Researcher: The target is a YdhG-like domain-containing protein from Bacillota, possibly a single domain of it. Its largely helical site mixes greasy side chains with amides and acids, so a nanobody must cover the former while leaving the latter with hydrogen-bond partners.

The target sequence is: MAFASIDDYINSLDENRKSCIYEFVAFMKTEFPKITPKICFAMPMWWVGVKMYDGYVGISAAKKHYSIHLHSEDYLSNLKNVLPKCNFGKRCINIEYGDEQTVSVVKQFVKDYFNSIL

The starting nanobody is: QVQLQESGGGLVQPGGSLRLSCAASGSVSSIFLMGWYRQAPGKQRELVAAIFRNGGAIYADSVKGRFTISRDNAKNTVYLQMNSLKPEDTAVYYCTALVSFRPGLYWGQGTQVTVSS

Structure prediction before any mutation:
Amino acid sequence: MAFASIDDYINSLDENRKSCIYEFVAFMKTEFPKITPKICFAMPMWWVGVKMYDGYVGISAAKKHYSIHLHSEDYLSNLKNVLPKCNFGKRCINIEYGDEQTVSVVKQFVKDYFNSIL
Amino acid sequence: QVQLQESGGGLVQPGGSLRLSCAASGSVSSIFLMGWYRQAPGKQRELVAAIFRNGGAIYADSVKGRFTISRDNAKNTVYLQMNSLKPEDTAVYYCTALVSFRPGLYWGQGTQVTVSS
């Protein structure tokens, strides 16, 4: 299902999941106010460059966890070095709802990643 | 391009304390995260603690409440205060650094910590 806006995506979620997604969206707005997110691949995504492969960050909500997506194998590998007990997907890290410590670490890596490619 | 110099290991009785130090030199402005890993005989290396340039800290569950990581930005040095040491804390402790834009960790030479009666 394609959402028309970031707000529509967030409003489609129950309150627990909405809080986690909203907090990450607010973090990205604070840190990268000039990057307007859009719905791509059925999730909020922040694009850095003109082409898809120039870099991106995305966030998607699933039933039992949410995922933060990075187009960087290097940054995901470094995340695994410091968060080895977390579950990793192909291009994402999965975070349990309410796990504030993990998301705090991931936000630091996302910030460093986007600063490296902007 | 980053060099890490460790100090402070040694032998201590259970319940005792040690303080490890690690000074970074070279291209230190590129260091994003500094920390400590440890490796006990026959075991895999594991993260003990790490600290971001902005002061945010990560701890392994096994050391929370007993170990404290801190940093002195002026000296590019991180410290690991290890209190209430247990025999299972016995390991070689390696200072590490993560550099922005590069995969993998820089490693120090390691310092032995032995907790034994």
């Amino acid at each position: 299902m394609a959402f028309a806006s970031i707000d529509d995506y967030i409003n489609s979620l129950d309150e627990n999941r909405k809080s986690c997604i909203y907090e990450f969206v607010a973090f990205m707005k604070t840190e990268f106010p000039k990057i307007t997110p859009k719905i791509c691949f059925a999730m909020p995504m922040w694009w850095v460059g003109v082409k898809m492969y120039d870099g991106y960050v995305g966030i998607s909500a699933a039933k039992k966890h949410y995922s933060i997506h990075l187009h960087s194998e290097d940054y995901l590998s470094n995340l695994k070095n410091v968060l080895p007990k977390c579950n990793f997907g192909k291009r994402c890290i999965n975070i349990e709802y309410g796990d504030e410590q993990t998301v705090s670490v991931v936000k630091q890596f996302v910030k460093d990643y986007f600063n490296s490619i902007l | 391009q980053v060099q890490l110099q460790e100090s402070g290991g040694g032998l201590v009785q259970p319940g005792g304390s040690l303080r490890l130090s690690c000074a970074a030199s070279g291209s230190v402005s590129s260091i994003f995260l500094m920390g400590w890993y440890r490796q006990a005989p026959g075991k895999q290396r594991e993260l003990v603690a790490a600290i971001f340039r902005n002061g945010g800290a990560i701890y392994a569950d096994s050391v929370k409440g007993r170990f404290t990581i801190s940093r002195d930005n002026a000296k590019n040095t991180v410290y690991l205060q290890m209190n209430s040491l247990k025999p299972e804390d016995t390991a070689v402790y390696y200072c590490t650094a993560l550099v922005s834009f590069r995969p993998g960790l820089y490693w120090g030479q390691g310092t032995q910590v032995t907790v034994s009666s």

Numbering runs sequentially along each chain. How do they meet?

Modeller: Every structure and outcome here is computed, so binding is predicted rather than measured. The binder's Phe32 in CDR1, Phe52 in CDR2 and Leu98 in CDR3 gather around target Phe109. CDR3 also hydrogen-bonds to target Tyr75, Asn78 and Asp112, while framework residues reach target Asn81 and Val82.

Researcher: What does G56L in CDR2 do?

Modeller: It is predicted to bind more tightly. Gly56 makes no lasting contact, whereas leucine lies against target Ser104 and Val105. The added nonpolar burial probably outweighs losing binder Phe32's contact with target Gln108 and binder Lys64's hydrogen bond to target Gln101. This variant becomes the incumbent.

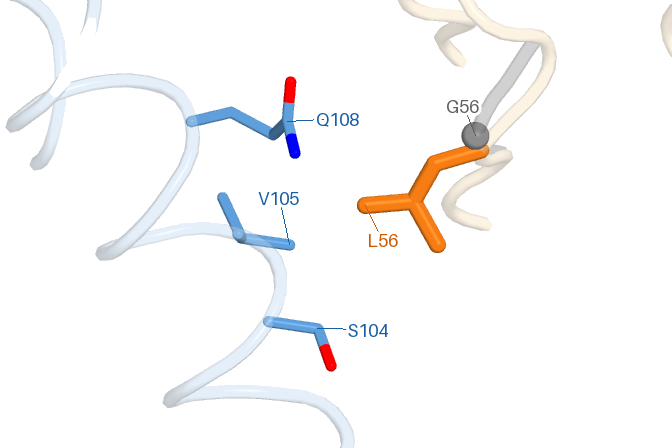
G56L beside target Ser104, Val105 and Gln108, with the old side chain gray, the new one orange and target residues blue. Dashes in these pictures mark polar contacts in a single prediction; some don't hold up in repeat predictions, and the text doesn't count them.

Researcher: And S100F, in CDR3?

Modeller: The modelled interaction gets much weaker. Ser100 hydrogen-bonds to target Asp112; phenylalanine rests against that carboxylate but has no hydroxyl to offer it, a likely cost. Binder Phe101 also loses its backbone bond to target Tyr75. Serine stays.

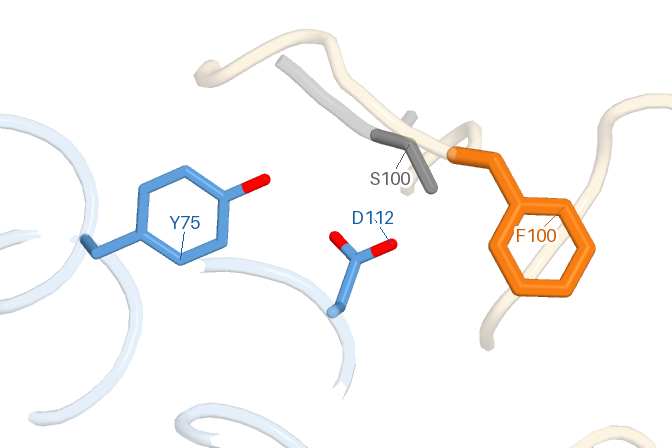
S100F with target Tyr75 and Asp112.

Researcher: Next door, what about F101G?

Modeller: The calculation favors it, and it becomes the incumbent. The ring's contact with target Ser116 disappears, but the backbone bond to target Tyr75 survives. The backbone seems to do the useful work here, and glycine may let the loop settle more easily.

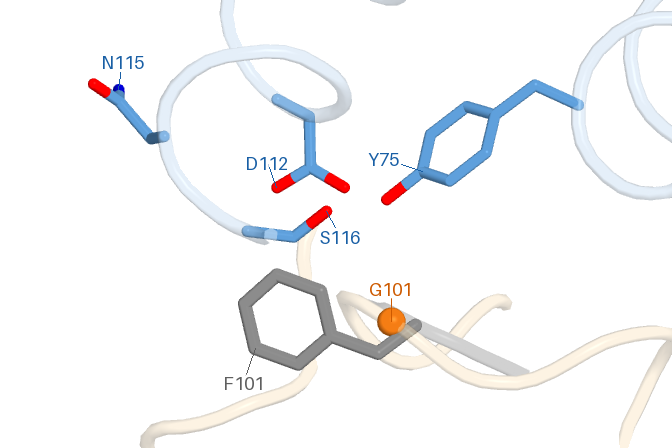
F101G with target Tyr75, Asp112, Asn115 and Ser116.

Researcher: How does S30R in CDR1 fare?

Modeller: Predicted binding is essentially unchanged. Neither serine nor arginine engages the target consistently, so the new charge apparently has nothing to act on. The incumbent stands.

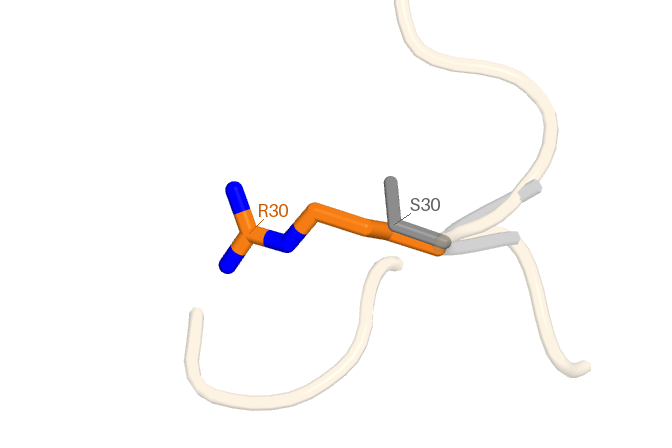
S30R, with no target residue near enough to draw.

Researcher: Suppose A57T in CDR2 comes with L98I in CDR3?

Modeller: That is a better predicted binder. Ala57 grazes target Gln101, while threonine has no regular partner; Ile98 covers target Asn78 and Phe109 as leucine does. Elsewhere, binder Phe32 and Asn54 engage target Gln108, and Gly101's backbone bonds to target Asp112. The interface may be seating better, but neither change can be credited alone. Both join the incumbent.

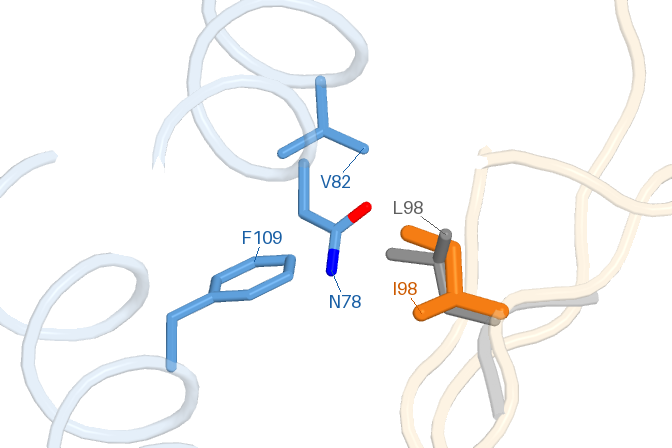
L98I with target Asn78, Val82 and Phe109.

Researcher: What does S100F do on this background?

Modeller: It is predicted to bind more weakly. The ring only brushes target Asp112, the serine's hydrogen bond is gone, and binder Arg102 loses its backbone bond to target Asn78. A new backbone bond from binder Thr57 to target Gln101 seems insufficient compensation. Ser100 remains.

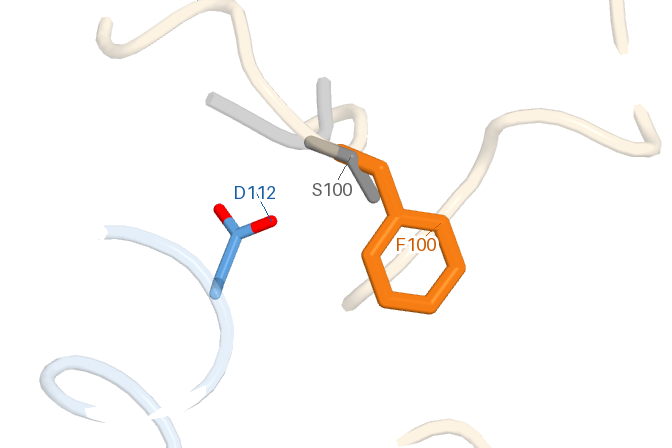
S100F with target Asp112.

Researcher: And I98Y?

Modeller: The calculation disfavors it, so isoleucine stays. Tyrosine still meets target Asn78 and Phe109, and binder Thr57 and Gly101 gain backbone bonds. However, binder Phe32 and Asn54 let go of target Gln108, and Arg102 releases target Asn78. The larger ring plausibly displaces its neighbours.

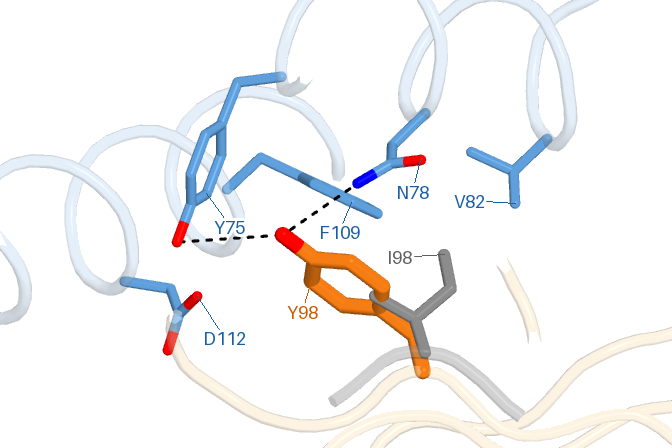
I98Y with target Tyr75, Asn78, Val82, Phe109 and Asp112.

Researcher: What happens with G101Y?

Modeller: The modelled interaction weakens. Tyrosine reaches target Asn115 and Ser116, and its backbone bonds to target Tyr75 instead of Asp112. Both aromatics tried here trail glycine despite touching more surface, suggesting that loop fit matters more than coverage. Glycine is kept.

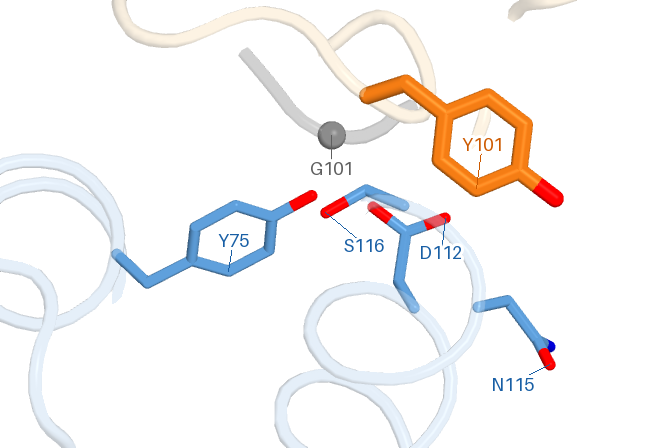
G101Y with target Tyr75, Asp112, Asn115 and Ser116.

Researcher: How about S100E?

Modeller: It is a far poorer predicted binder and is dropped. Glutamate hardly contacts target Asp112, and binder Arg102's bond to target Asn78 goes. Like charges probably repel, and, as with phenylalanine, the small hydrogen-bond donor is missing.

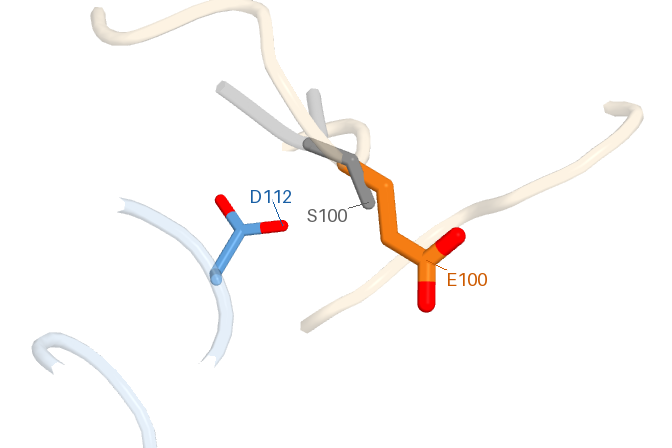
S100E with target Asp112.

Researcher: And F32I together with L56H?

Modeller: The pair is strongly disfavored by the calculation. Phe32 spans target Gln108, Phe109 and Asp112; isoleucine keeps only Asp112. Histidine merely skims target Ser104 and Val105, where leucine sits snugly. Binder Leu47 and Ile58 also leave target Val82. Lost nonpolar contact is a likely cause, though the blame cannot be divided. Neither change is kept.

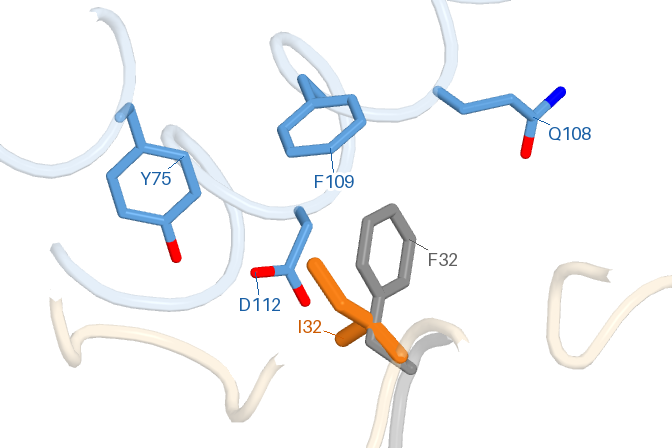
F32I with target Tyr75, Gln108, Phe109 and Asp112.

Researcher: What of L33Y, also in CDR1?

Modeller: It is predicted to bind much more weakly. In the incumbent, Leu33 leans on target Phe109; tyrosine meets target Val82 instead. Binder Ile58 loses Val82, while Phe32 and Arg102 lose target Gln108 and Asn78, respectively. The ring may be too bulky for this space. Leucine stays.

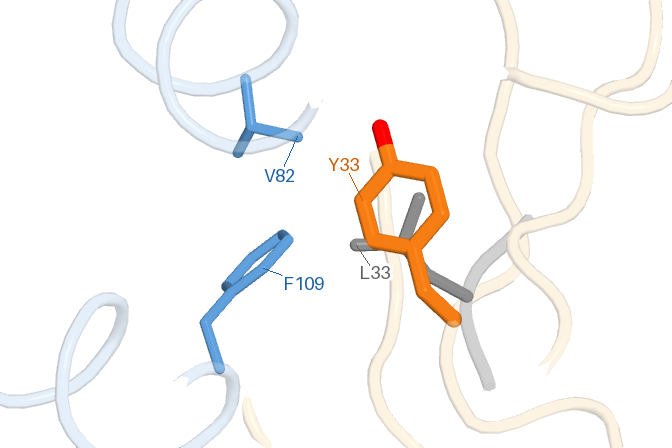
L33Y with target Val82 and Phe109.

Researcher: Over in CDR2, what does N54E give?

Modeller: The calculation shows no clear preference. Asparagine's hydrogen bond to target Gln108 gives way to a salt bridge with target Lys111, apparently an even trade. The incumbent keeps Asn54.

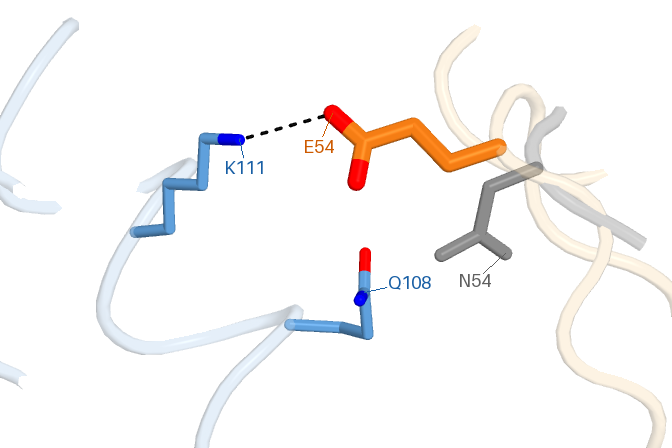
N54E with target Gln108 and Lys111.

Researcher: And L56I?

Modeller: The modelled interaction stays about as strong. Isoleucine rests on target Gln108 rather than Ser104 and Val105, so either branched aliphatic seems to find useful surface along this helix. Leucine is retained.

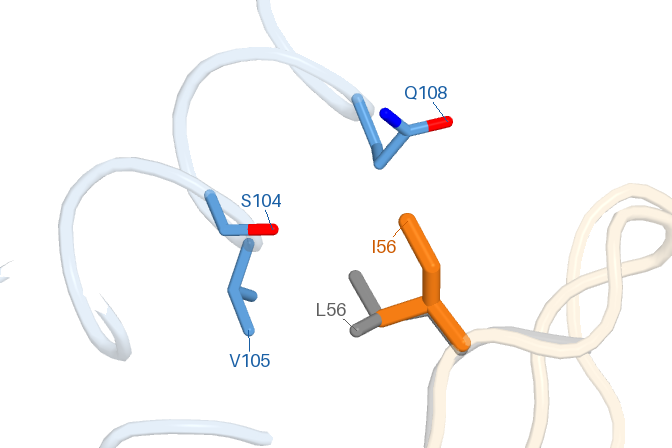
L56I with target Ser104, Val105 and Gln108.

Researcher: What about R102Y with G104M, both in CDR3?

Modeller: That variant is a poorer predicted binder. Both original residues bond to target Asn78 through their backbones. Those bonds vanish, with tyrosine just grazing target Tyr75 and methionine just grazing Asn78. Binder Pro103 picks up a backbone bond to Asn78, hinting at a rearranged loop, but either change could be responsible. The incumbent holds.

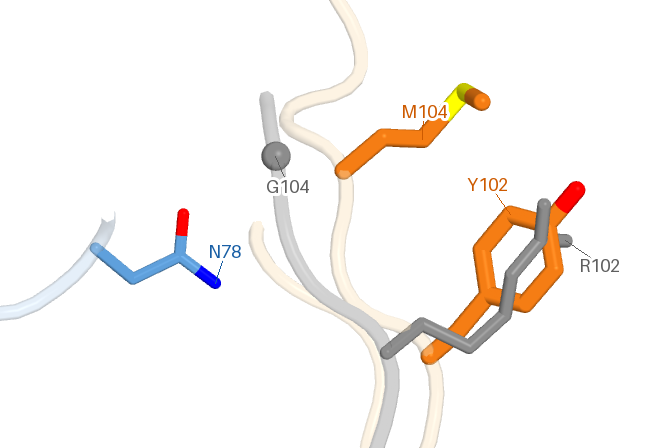
R102Y and G104M with target Asn78.

Researcher: And F32Y paired with N54Y?

Modeller: The modelled interaction becomes far weaker, and both are discarded. Tyr32 keeps target Phe109 and Asp112 but loses Gln108. Tyr54 gives up asparagine's hydrogen bond and only brushes target Gln108 and Lys111. Binder Ile58 also loses target Val82. Crowding near Gln108 is possible, though neither tyrosine is tested alone.

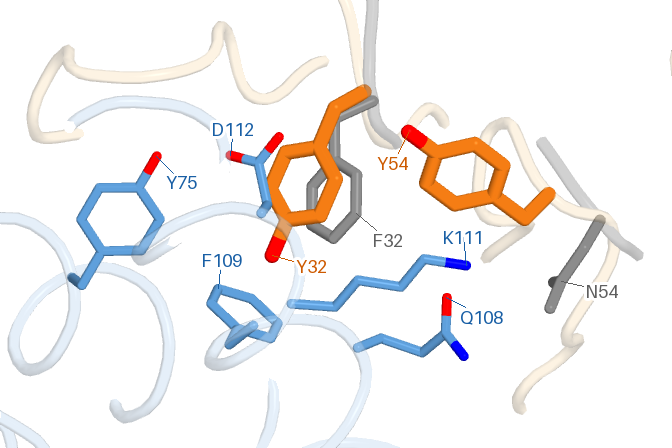
F32Y and N54Y with target Tyr75, Gln108, Phe109, Lys111 and Asp112.

Researcher: What does I98V do?

Modeller: It is predicted to bind more weakly, so isoleucine remains. Valine, one carbon shorter, keeps target Asn78 but no longer reaches Phe109. Binder Phe32 loses target Gln108, and Gly101's backbone switches from target Asp112 to Tyr75. Taken with tyrosine, this suggests a space suited to a medium-sized aliphatic.

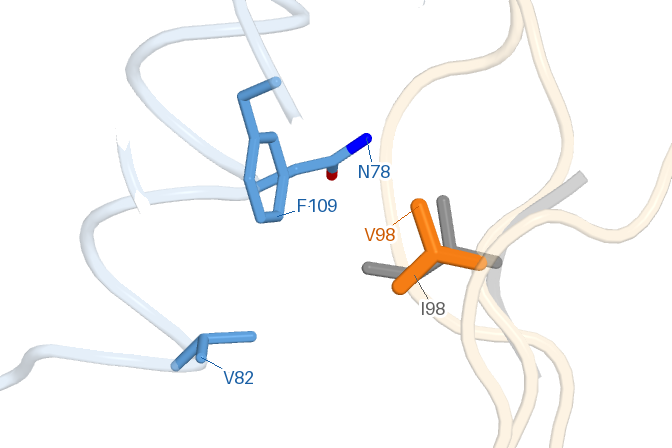
I98V with target Asn78, Val82 and Phe109.

Researcher: Which design comes out best overall?

Modeller: The incumbent carrying G56L, A57T, L98I and F101G. It is a far better predicted binder than the start, with a confidently modelled interface.

Its sequence is: QVQLQESGGGLVQPGGSLRLSCAASGSVSSIFLMGWYRQAPGKQRELVAAIFRNGLTIYADSVKGRFTISRDNAKNTVYLQMNSLKPEDTAVYYCTAIVSGRPGLYWGQGTQVTVSS

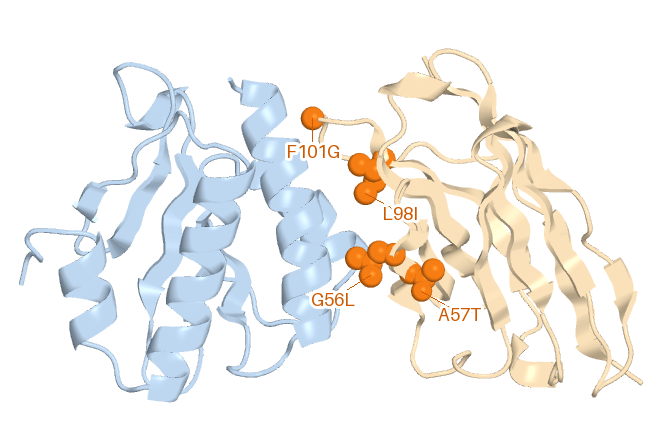
The final complex, with the target pale blue, the binder pale orange and side chains that differ from the start as orange spheres.

Researcher: So what does this target want from a binder?

Modeller: The predictions favor a close-fitting nonpolar cluster over target Val82, Val105 and Phe109, supplied by binder Phe32, Leu33, Leu47, Phe52, Ile58 and Ile98, with leucine or isoleucine at 56 extending it. Around that cluster they favor specific polar partners: binder Ser100 for target Asp112, and either Asn54 for target Gln108 or Glu54 for target Lys111. In CDR3 they favor glycine at 101 and keeping the backbone bonds from Arg102 and Gly104 to target Asn78. The framework's Tyr37 bond to target Asn81 and Asp61 salt bridge with target Lys85 complete the model, though neither is tested. The calculation disfavors aromatic rings at binder positions 33, 98, 100 and 101, shortening 98 to valine, and an acid at 100 facing target Asp112.